Q: The target is a bacterial single-stranded DNA-binding protein: MSINKAILVGNVGRDPDVRYLDKNVAVANFSLATTERGFTMQNGTQVPDRTEWHNIVAWRGLAELAEKYIKKGSQLYVEGKIQTRSWEKDGIKRYTTEIVADKIELLGRRSDRTESDVDTKVSESEKSVPPLLEDEDDLPF

The starting design is a 74-residue minibinder: GMSLIELLRKLVKYFPEDDEEFYSVVYRVLFNEEYWDSPEFRREIAYELFEAVSNLEEGKDELFKILIEFLKEQ

Modelled complex:
């Protein structure tokens, strides 16, 4: 008997990248940050905060939900299955570990400003710091 | 010639929604658009699709013909 389950609460690092094979098959990809708070040991040694980045993949209806309602800074509850994919490019084998979501709940949004009403992307100067993932070099897939 | 997207659209109808092998290929194609015209990438995808199709209970013969024709165009 085996269990393969991830349960995460964290903040989205960038707006989801959503692709369609056809009108029935959509897939979304985004990053989710979880942070373990640091502490001070009895001997005075400081353990810093640690942020882990998770690659979230959502299919079909969850992808459409992500496209409509998830954006950078959204706080989510995510359940899913851990998968590692590999492929080869230019003779180099690459590996990606991802969480394939089977449940996503929106918990709100981390924002210092009034949100726009509907399906908005808010320009955020906020910096508590999902890393910027613009070239996606740092996200395996 | 048939595009990678057209190929996947033809095949998706034969796979159950929880087929991890097939949908890992779909993901890889959709998120690597810069390589869609690369002969090497197209061959790699076709090979992976042969593996996924080989595990189907029905429809293999038709899908293998499609994949073979696709490979001949590479």
């Amino acid at each position: 008997m085996s269990i393969n389950k991830a349960i995460l609460v964290g903040n989205v690092g960038r707006d989801p990248d959503v692709r369609y094979l056809d009108k029935n098959v959509a897939v979304a990809n985004f990053s989710l940050a979880t942070t373990e708070r640091g502490f001070t040991m009895q001997n005075g040694t400081q353990v810093p905060d640690r942020t882990e980045w998770h690659n979230i993949v959502a299919w079909r209806g969850l992808a459409e939900l992500a496209e409509k309602y998830i954006k950078k800074g959204s706080q989510l509850y995510v359940e899913g299955k851990i998968q590692t994919r590999s492929w080869e490019k230019d003779g180099i084998k690459r590996y990606t570990t991802e969480i394939v979501a089977d449940k996503i709940e929106l918990l709100g949004r981390r924002s210092d400003r009034t949100e726009s009403d509907v399906d908005t992307k808010v320009s955020e100067s906020e910096k508590s710091v999902p890393p910027l993932l613009e070239d996606e070099d740092d996200l395996p897939f | 010639g048939m595009s990678l997207i057209e190929l996947l659209r033809k095949l998706v109808k034969y796979f159950p929604e929880d087929d991890e092998e097939f949908y890992s290929v779909v993901y890889r194609v959709l998120f690597n658009e810069e390589y869609w015209d690369s002969p090497e990438f197209r061959r790699e995808i076709a090979y992976e699709l042969f593996e996924a199709v080989s595990n189907l209970e029905e429809g293999k013969d038709e899908l293998f013909k499609i994949l073979i024709e696709f490979l001949k165009e590479q």

How does it sit on the target?

A: All structures and outcomes here are computed, not measured. The binder lays its second helix across the target's strands. Its Tyr23, Val26 and Tyr27 gather around target Trp59, while its Leu30 and Phe31 rest against target Arg19 and nearby residues. From the first helix, Ile5, Leu8, Arg9 and Val12 surround target Leu21. Binder Glu17 and Glu20 form salt bridges with target Arg60 and Lys81, respectively.

Q: Does the binder lose affinity with glutamine in place of Glu20, phenylalanine in place of Val26 and histidine in place of Tyr27?

A: Yes, a large loss is predicted. The original residues reach target Lys81, Gln83 and the hydrophobic patch around Trp59. This design has no reliable modelled placement, so its new contacts are unknown.

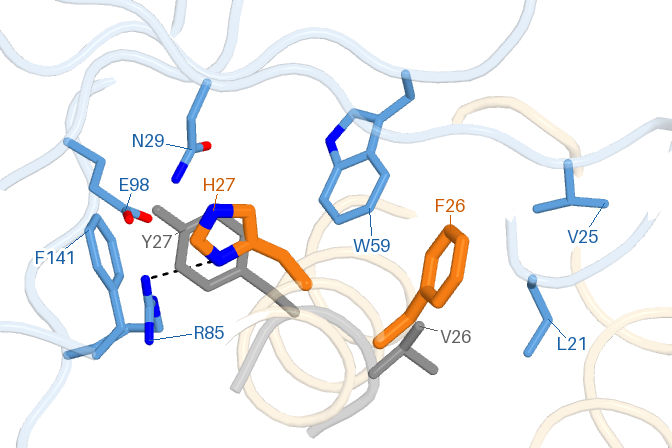
Histidine in place of Tyr27 and phenylalanine in place of Val26 near target Asn29 and Trp59, with old side chains gray, new ones orange and target residues blue. These views use one predicted model apiece and draw its polar contacts as dashes; the text follows the consensus of the predictions, so the two can differ.

Q: Would aspartate in place of Arg28, arginine in place of Phe31, lysine in place of Tyr35 and tyrosine in place of Phe64 be preferred?

A: No, the starting design is predicted to bind far better. Binder Arg31 pairs with target Glu136 but gives up the ring's packing against Asp17, Arg19 and Val27. Binder position 28 trades target Trp87 for a salt bridge to Arg85, position 35 loses target Lys89, and position 64 stays off the interface. The new charge pairs apparently cannot replace the lost packing.

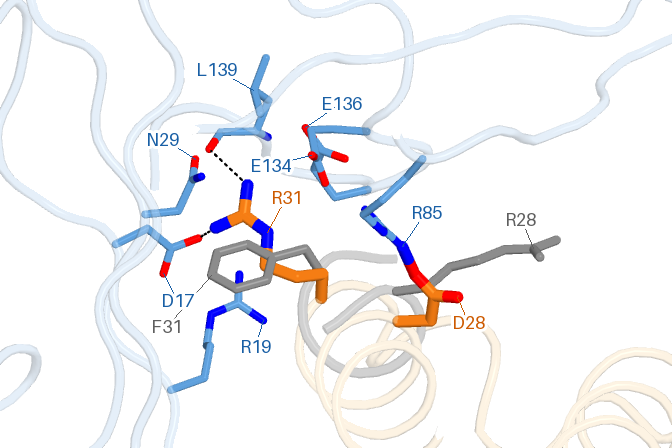
Arginine in place of Phe31 and aspartate in place of Arg28, near target Asn29, Arg85 and Glu136.

Q: How does affinity change with asparagine in place of Arg9, aspartate in place of Glu17, isoleucine in place of Arg28 and methionine in place of Leu30?

A: It is predicted to fall sharply. Binder Asn9 lacks the hydrogen bond to target Leu21's backbone, while binder Asp17 keeps its salt bridge. On the target, position 28's packing moves from Trp87 to Arg85, and position 30's from Tyr20 to Val27. Binder Tyr27 loses those same new partners, suggesting disturbed central packing.

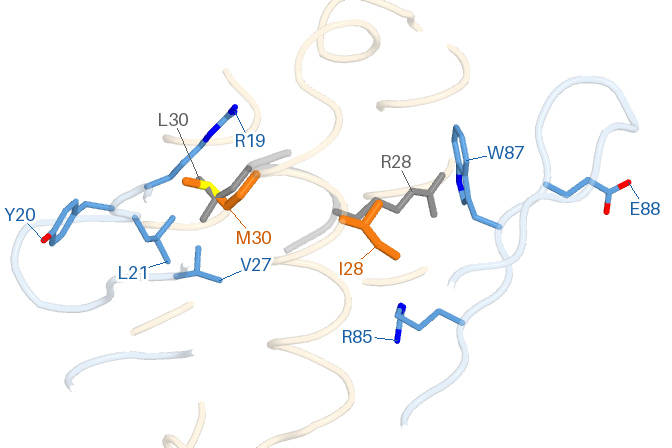
Methionine in place of Leu30 and isoleucine in place of Arg28, near target Tyr20, Val27 and Arg85.

Q: Is affinity lost with leucine in place of Glu20, tyrosine in place of Val26, histidine in place of Leu30 and tyrosine in place of Phe31?

A: Yes, predicted affinity drops steeply, and no dependable bound arrangement emerges. Removing the charge facing target Lys81 while adding bulk or polarity near target Trp59 and Arg19 may spoil the fit.

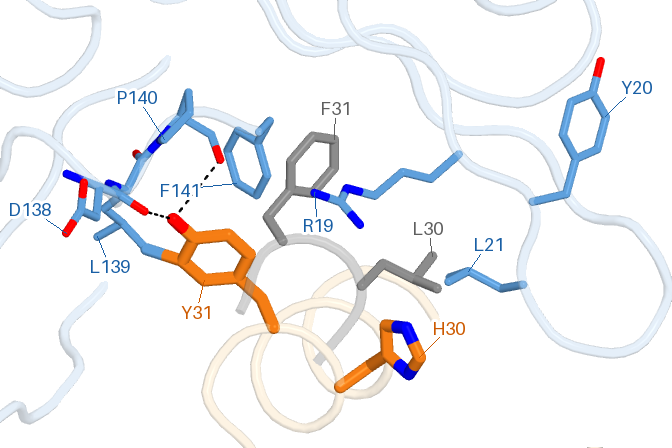
Tyrosine in place of Phe31 and histidine in place of Leu30, near target Arg19, Tyr20 and Leu21.

Q: Would threonine in place of Ser24 and isoleucine in place of Phe31 be preferred?

A: No, the starting design is expected to bind much better. Binder Thr24 gains a hydrogen bond to target Arg85, but binder Ile31 only grazes target Arg19, where phenylalanine also covers Asp17, Val27 and Asn29. Losing that broad ring is the likelier cause, though neither substitution is tested alone.

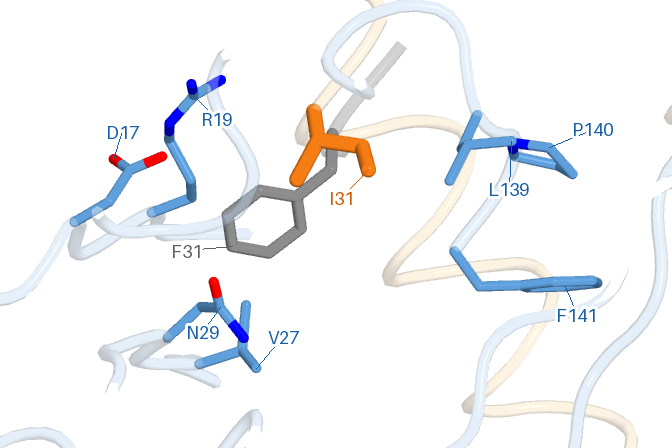
Isoleucine in place of Phe31, near target Asp17, Arg19, Val27 and Asn29.

Q: Does affinity fall with aspartate in place of Glu20, methionine in place of Tyr27, glutamate in place of Phe31 and glutamine in place of Tyr35?

A: Yes, the predicted loss is large, and the binder's placement is uncertain. Aromatic packing is removed, and binder Glu31 would bring negative charge near target Asp17, either of which could hurt.

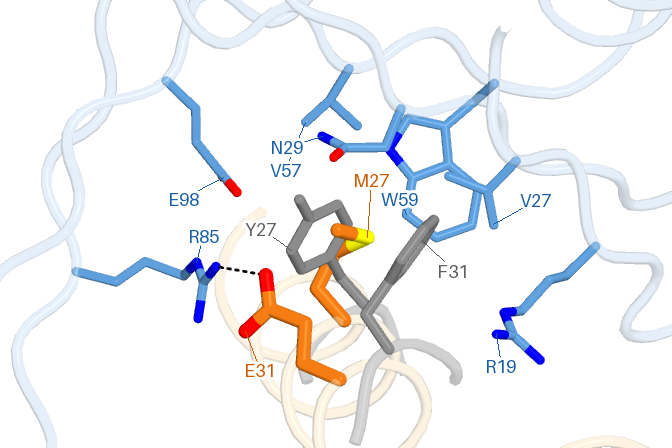
Methionine in place of Tyr27 and glutamate in place of Phe31, near target Arg19, Val27 and Trp59.

Q: How do lysine in place of Arg9 and asparagine in place of Tyr23 change affinity?

A: Predicted affinity is about the same, so the starting design remains the current lead. Hydrogen bonds to target Leu21 and Arg60 disappear, as does binder Arg28's contact with target Trp87. The new side chains still lean on target Leu21 and Trp59, suggesting that this packing matters more.

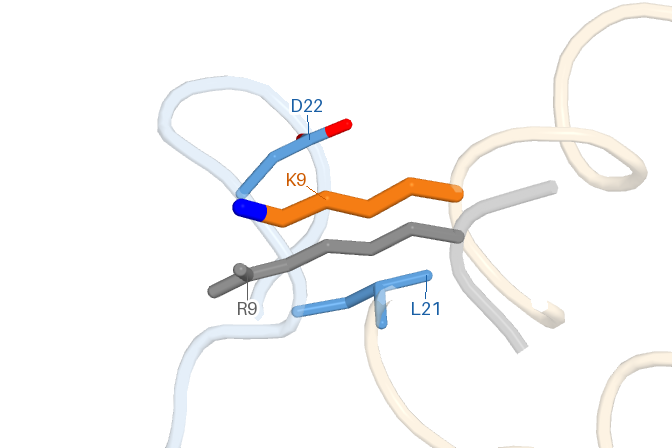
Lysine in place of Arg9, near target Leu21 and Asp22.

Q: Is affinity lost with methionine in place of Arg9, histidine in place of Val12 and glycine in place of Tyr23?

A: Yes, a large drop is predicted. Binder Met9 stays against target Leu21, but binder His12 moves to target Val25 and Arg60, and glycine hardly reaches target Trp59. The binder shifts, gaining backbone hydrogen bonds while its Glu20, Val26 and Tyr27 lose their links to target Lys81, Trp59 and Asn29, respectively.

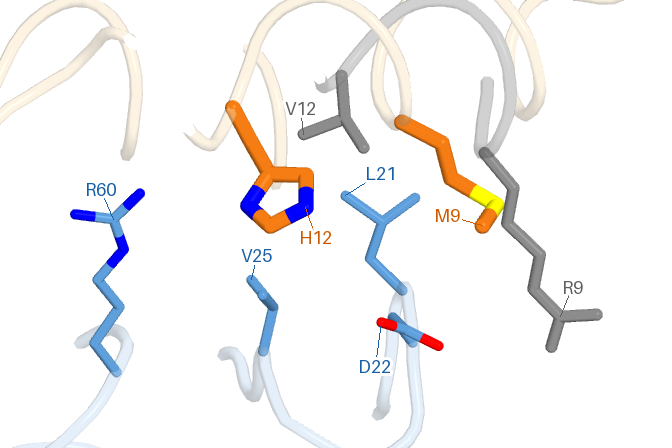
Histidine in place of Val12 and methionine in place of Arg9, near target Leu21, Val25 and Arg60.

Q: Would aspartate in place of Arg28 and glycine in place of Leu30 be preferred?

A: No, the current lead is predicted to bind far better. This design cannot be placed with confidence. Glycine removes the side chain lying against target Arg19, Tyr20 and Leu21, and may also loosen the helix.

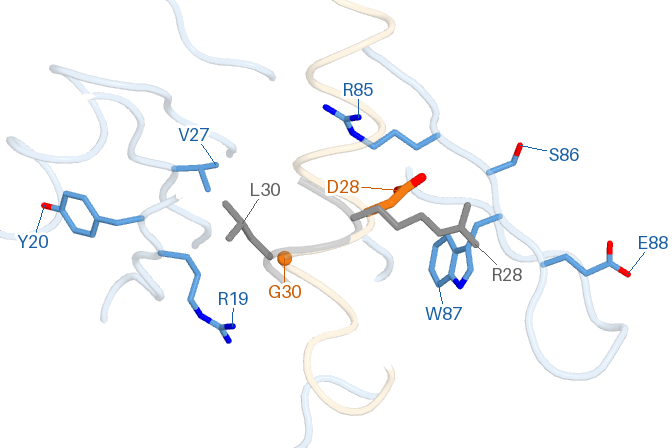
Glycine in place of Leu30 and aspartate in place of Arg28, overlaid on the current lead's pose near target Arg19, Tyr20 and Arg85.

Q: How does affinity change with serine in place of Glu20, alanine in place of Arg28 and methionine in place of Glu34?

A: It is predicted to stay about level, and the current lead is kept. The shorter side chains give up target Lys81 and Trp87, and serine only brushes target Gln83, so those interactions look dispensable. Binder position 34 stays off the interface, while binder Tyr35 picks up target Pro140.

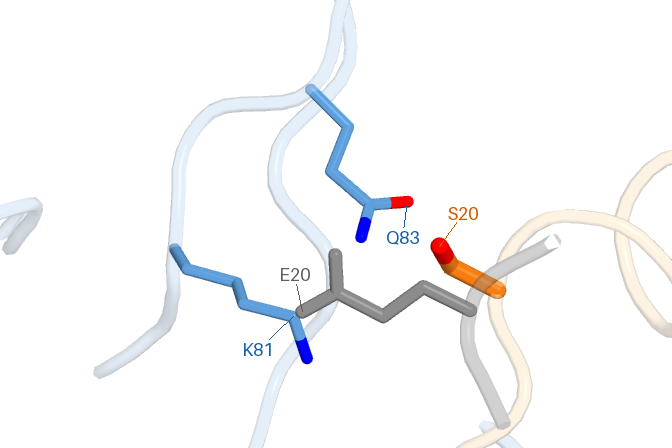
Serine in place of Glu20, near target Lys81 and Gln83.

Q: Does the binder lose affinity with proline in place of Glu33 and glutamate in place of Asp61?

A: No, it gains predicted affinity and becomes the current lead. Binder position 33, in a loop, only skims target Arg19 before and after, and position 61, in the fourth helix, makes no lasting contact. The contacts do not explain the gain.

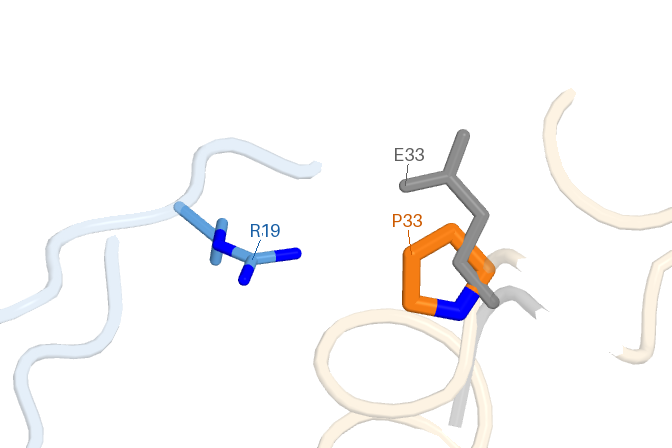
Proline in place of Glu33, near target Arg19.

Q: Would aspartate in place of Glu20, asparagine in place of Ser24 and arginine in place of Ile68 be preferred over that lead?

A: Yes, binding is predicted to improve, and all three carry forward. Binder Asp20 keeps the salt bridge to target Lys81 and restores a hydrogen bond to Gln83 that the previous lead lacks. Binder Asn24 packs against and hydrogen-bonds to target Arg85, which serine scarcely reaches. Binder Arg68 stays clear of the target. A closer polar fit may explain the gain.

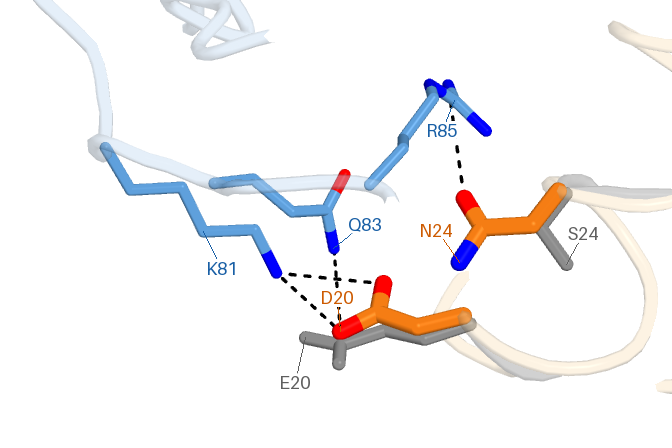
Aspartate in place of Glu20 and asparagine in place of Ser24, near target Lys81, Gln83 and Arg85.

Q: How does affinity change with leucine in place of Tyr23, alanine in place of Asn24, lysine in place of Arg28 and arginine in place of Leu30?

A: It is expected to fall greatly, with no trustworthy pose. The groups that hydrogen-bond to target Arg60 and Arg85 are gone, and binder Arg30 would put positive charge beside target Arg19, plausibly repelling it.

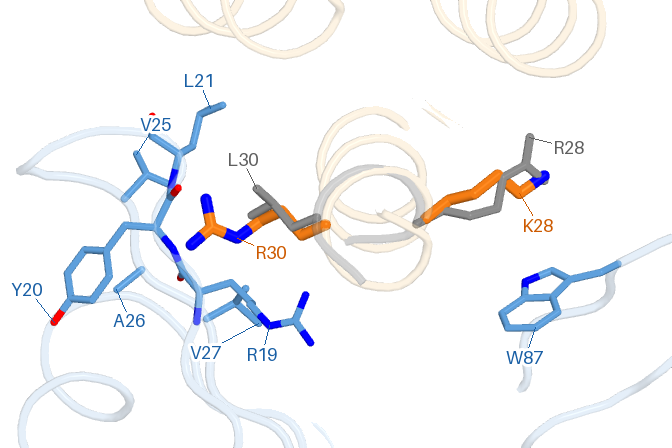
Arginine in place of Leu30 and lysine in place of Arg28, overlaid on the current lead's pose near target Arg19, Leu21 and Trp87.

Q: Is affinity lost with glutamate in place of Tyr35, arginine in place of Trp36, lysine in place of Asp37 and isoleucine in place of Arg68?

A: Yes, the computed loss is large. Binder position 35 loses its faint contact with target Lys89, and positions 37 and 68 remain off the interface. Binder Arg36 approaches target Arg19, where tryptophan makes no stable contact. Repulsion or a disturbed loop could be responsible.

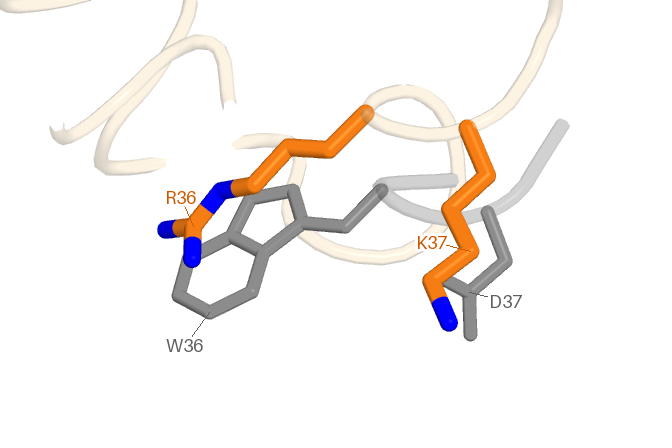
Arginine in place of Trp36 and lysine in place of Asp37, with no target residue near enough to draw.

Q: Would aspartate in place of Arg28, arginine in place of Glu48, methionine in place of Phe50 and proline in place of Glu57 be preferred?

A: Yes, this design is predicted to bind better and becomes the current lead. None of the replaced residues holds a steady contact in the previous lead. Binder Asp28 now forms a salt bridge with target Arg85, which may outweigh binder Arg48's like charge nearby and binder Tyr27's lost hydrogen bond to target Glu98. Binder Met50 and Pro57 stay off the interface. Asp28 also appears in two much poorer designs, but those replace binder Phe31 or Leu30 too.

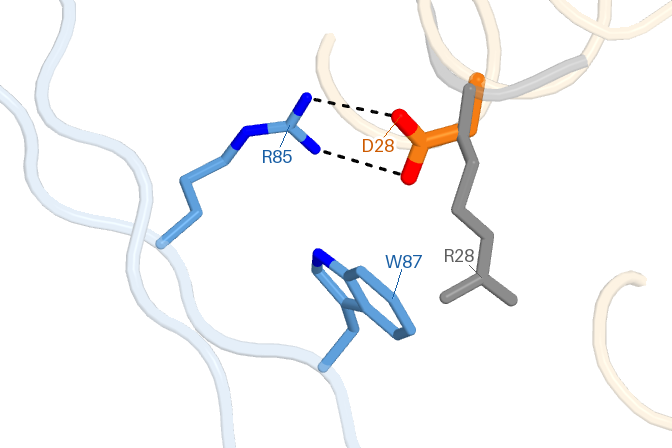
Aspartate in place of Arg28, near target Arg85 and Trp87.

Q: How does affinity change with arginine in place of Val26, tryptophan in place of Tyr27 and lysine in place of Arg48?

A: It is predicted to drop sharply, leaving no convincing bound structure. Binder Val26 nestles against target Leu21 and Trp59, probably a poor site for a charge. Tryptophan is bulkier than tyrosine and may not preserve its hydrogen bond to target Asn29.

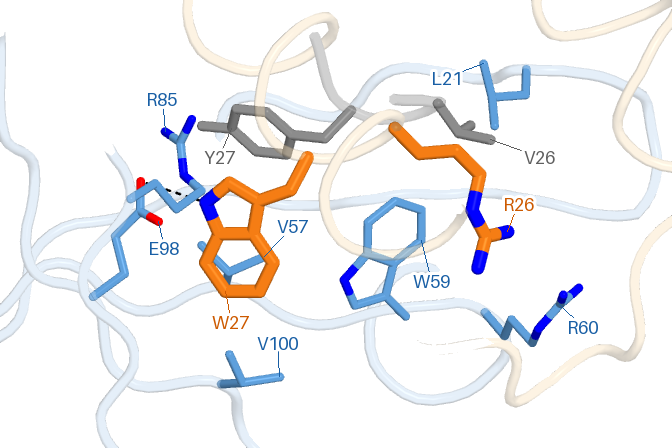
Tryptophan in place of Tyr27 and arginine in place of Val26, near target Leu21, Val57 and Trp59.

Q: Which design is best overall?

A: The one carrying Asp20, Asn24, Asp28, Pro33, Arg48, Met50, Pro57, Glu61 and Arg68. It is predicted to bind far better than the start, with a confidently modelled interface: GMSLIELLRKLVKYFPEDDDEFYNVVYDVLFNPEYWDSPEFRREIAYRLMEAVSNLPEGKEELFKILREFLKEQ

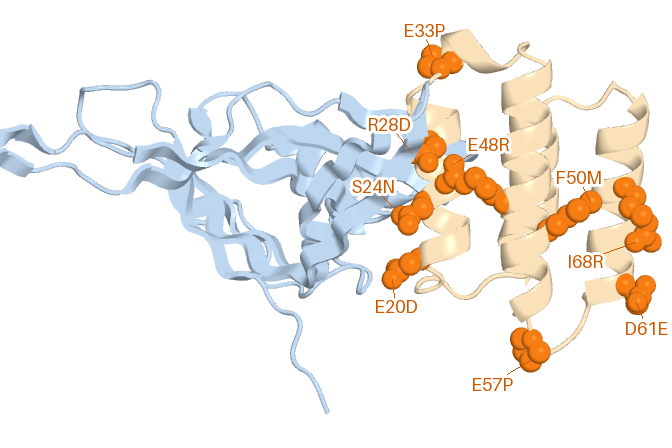
The whole final complex, with the target pale blue, the binder pale orange and side chains that differ from the start as orange spheres.

Q: What does this target want from a binder?

A: Substitutions come in groups here, so individual roles are inferred. The predictions favor a hydrophobic core on the binder: compact Val26 and aromatic Tyr27 against target Trp59, Leu30 and the Phe31 ring beside target Arg19, and aliphatic residues at positions 5, 8 and 12 around target Leu21.

At the edge, they favor acidic or polar binder residues facing the target's positive charges: Glu17 toward Arg60, Asp20 toward Lys81, and Asn24 and Asp28 toward Arg85. Binder positions 9, 20, 23 and 28 tolerate some variation. The predictions disfavor designs with glycine at 23 or 30, charge or extra bulk in the core, no ring at 31, or positive charge near target Arg19.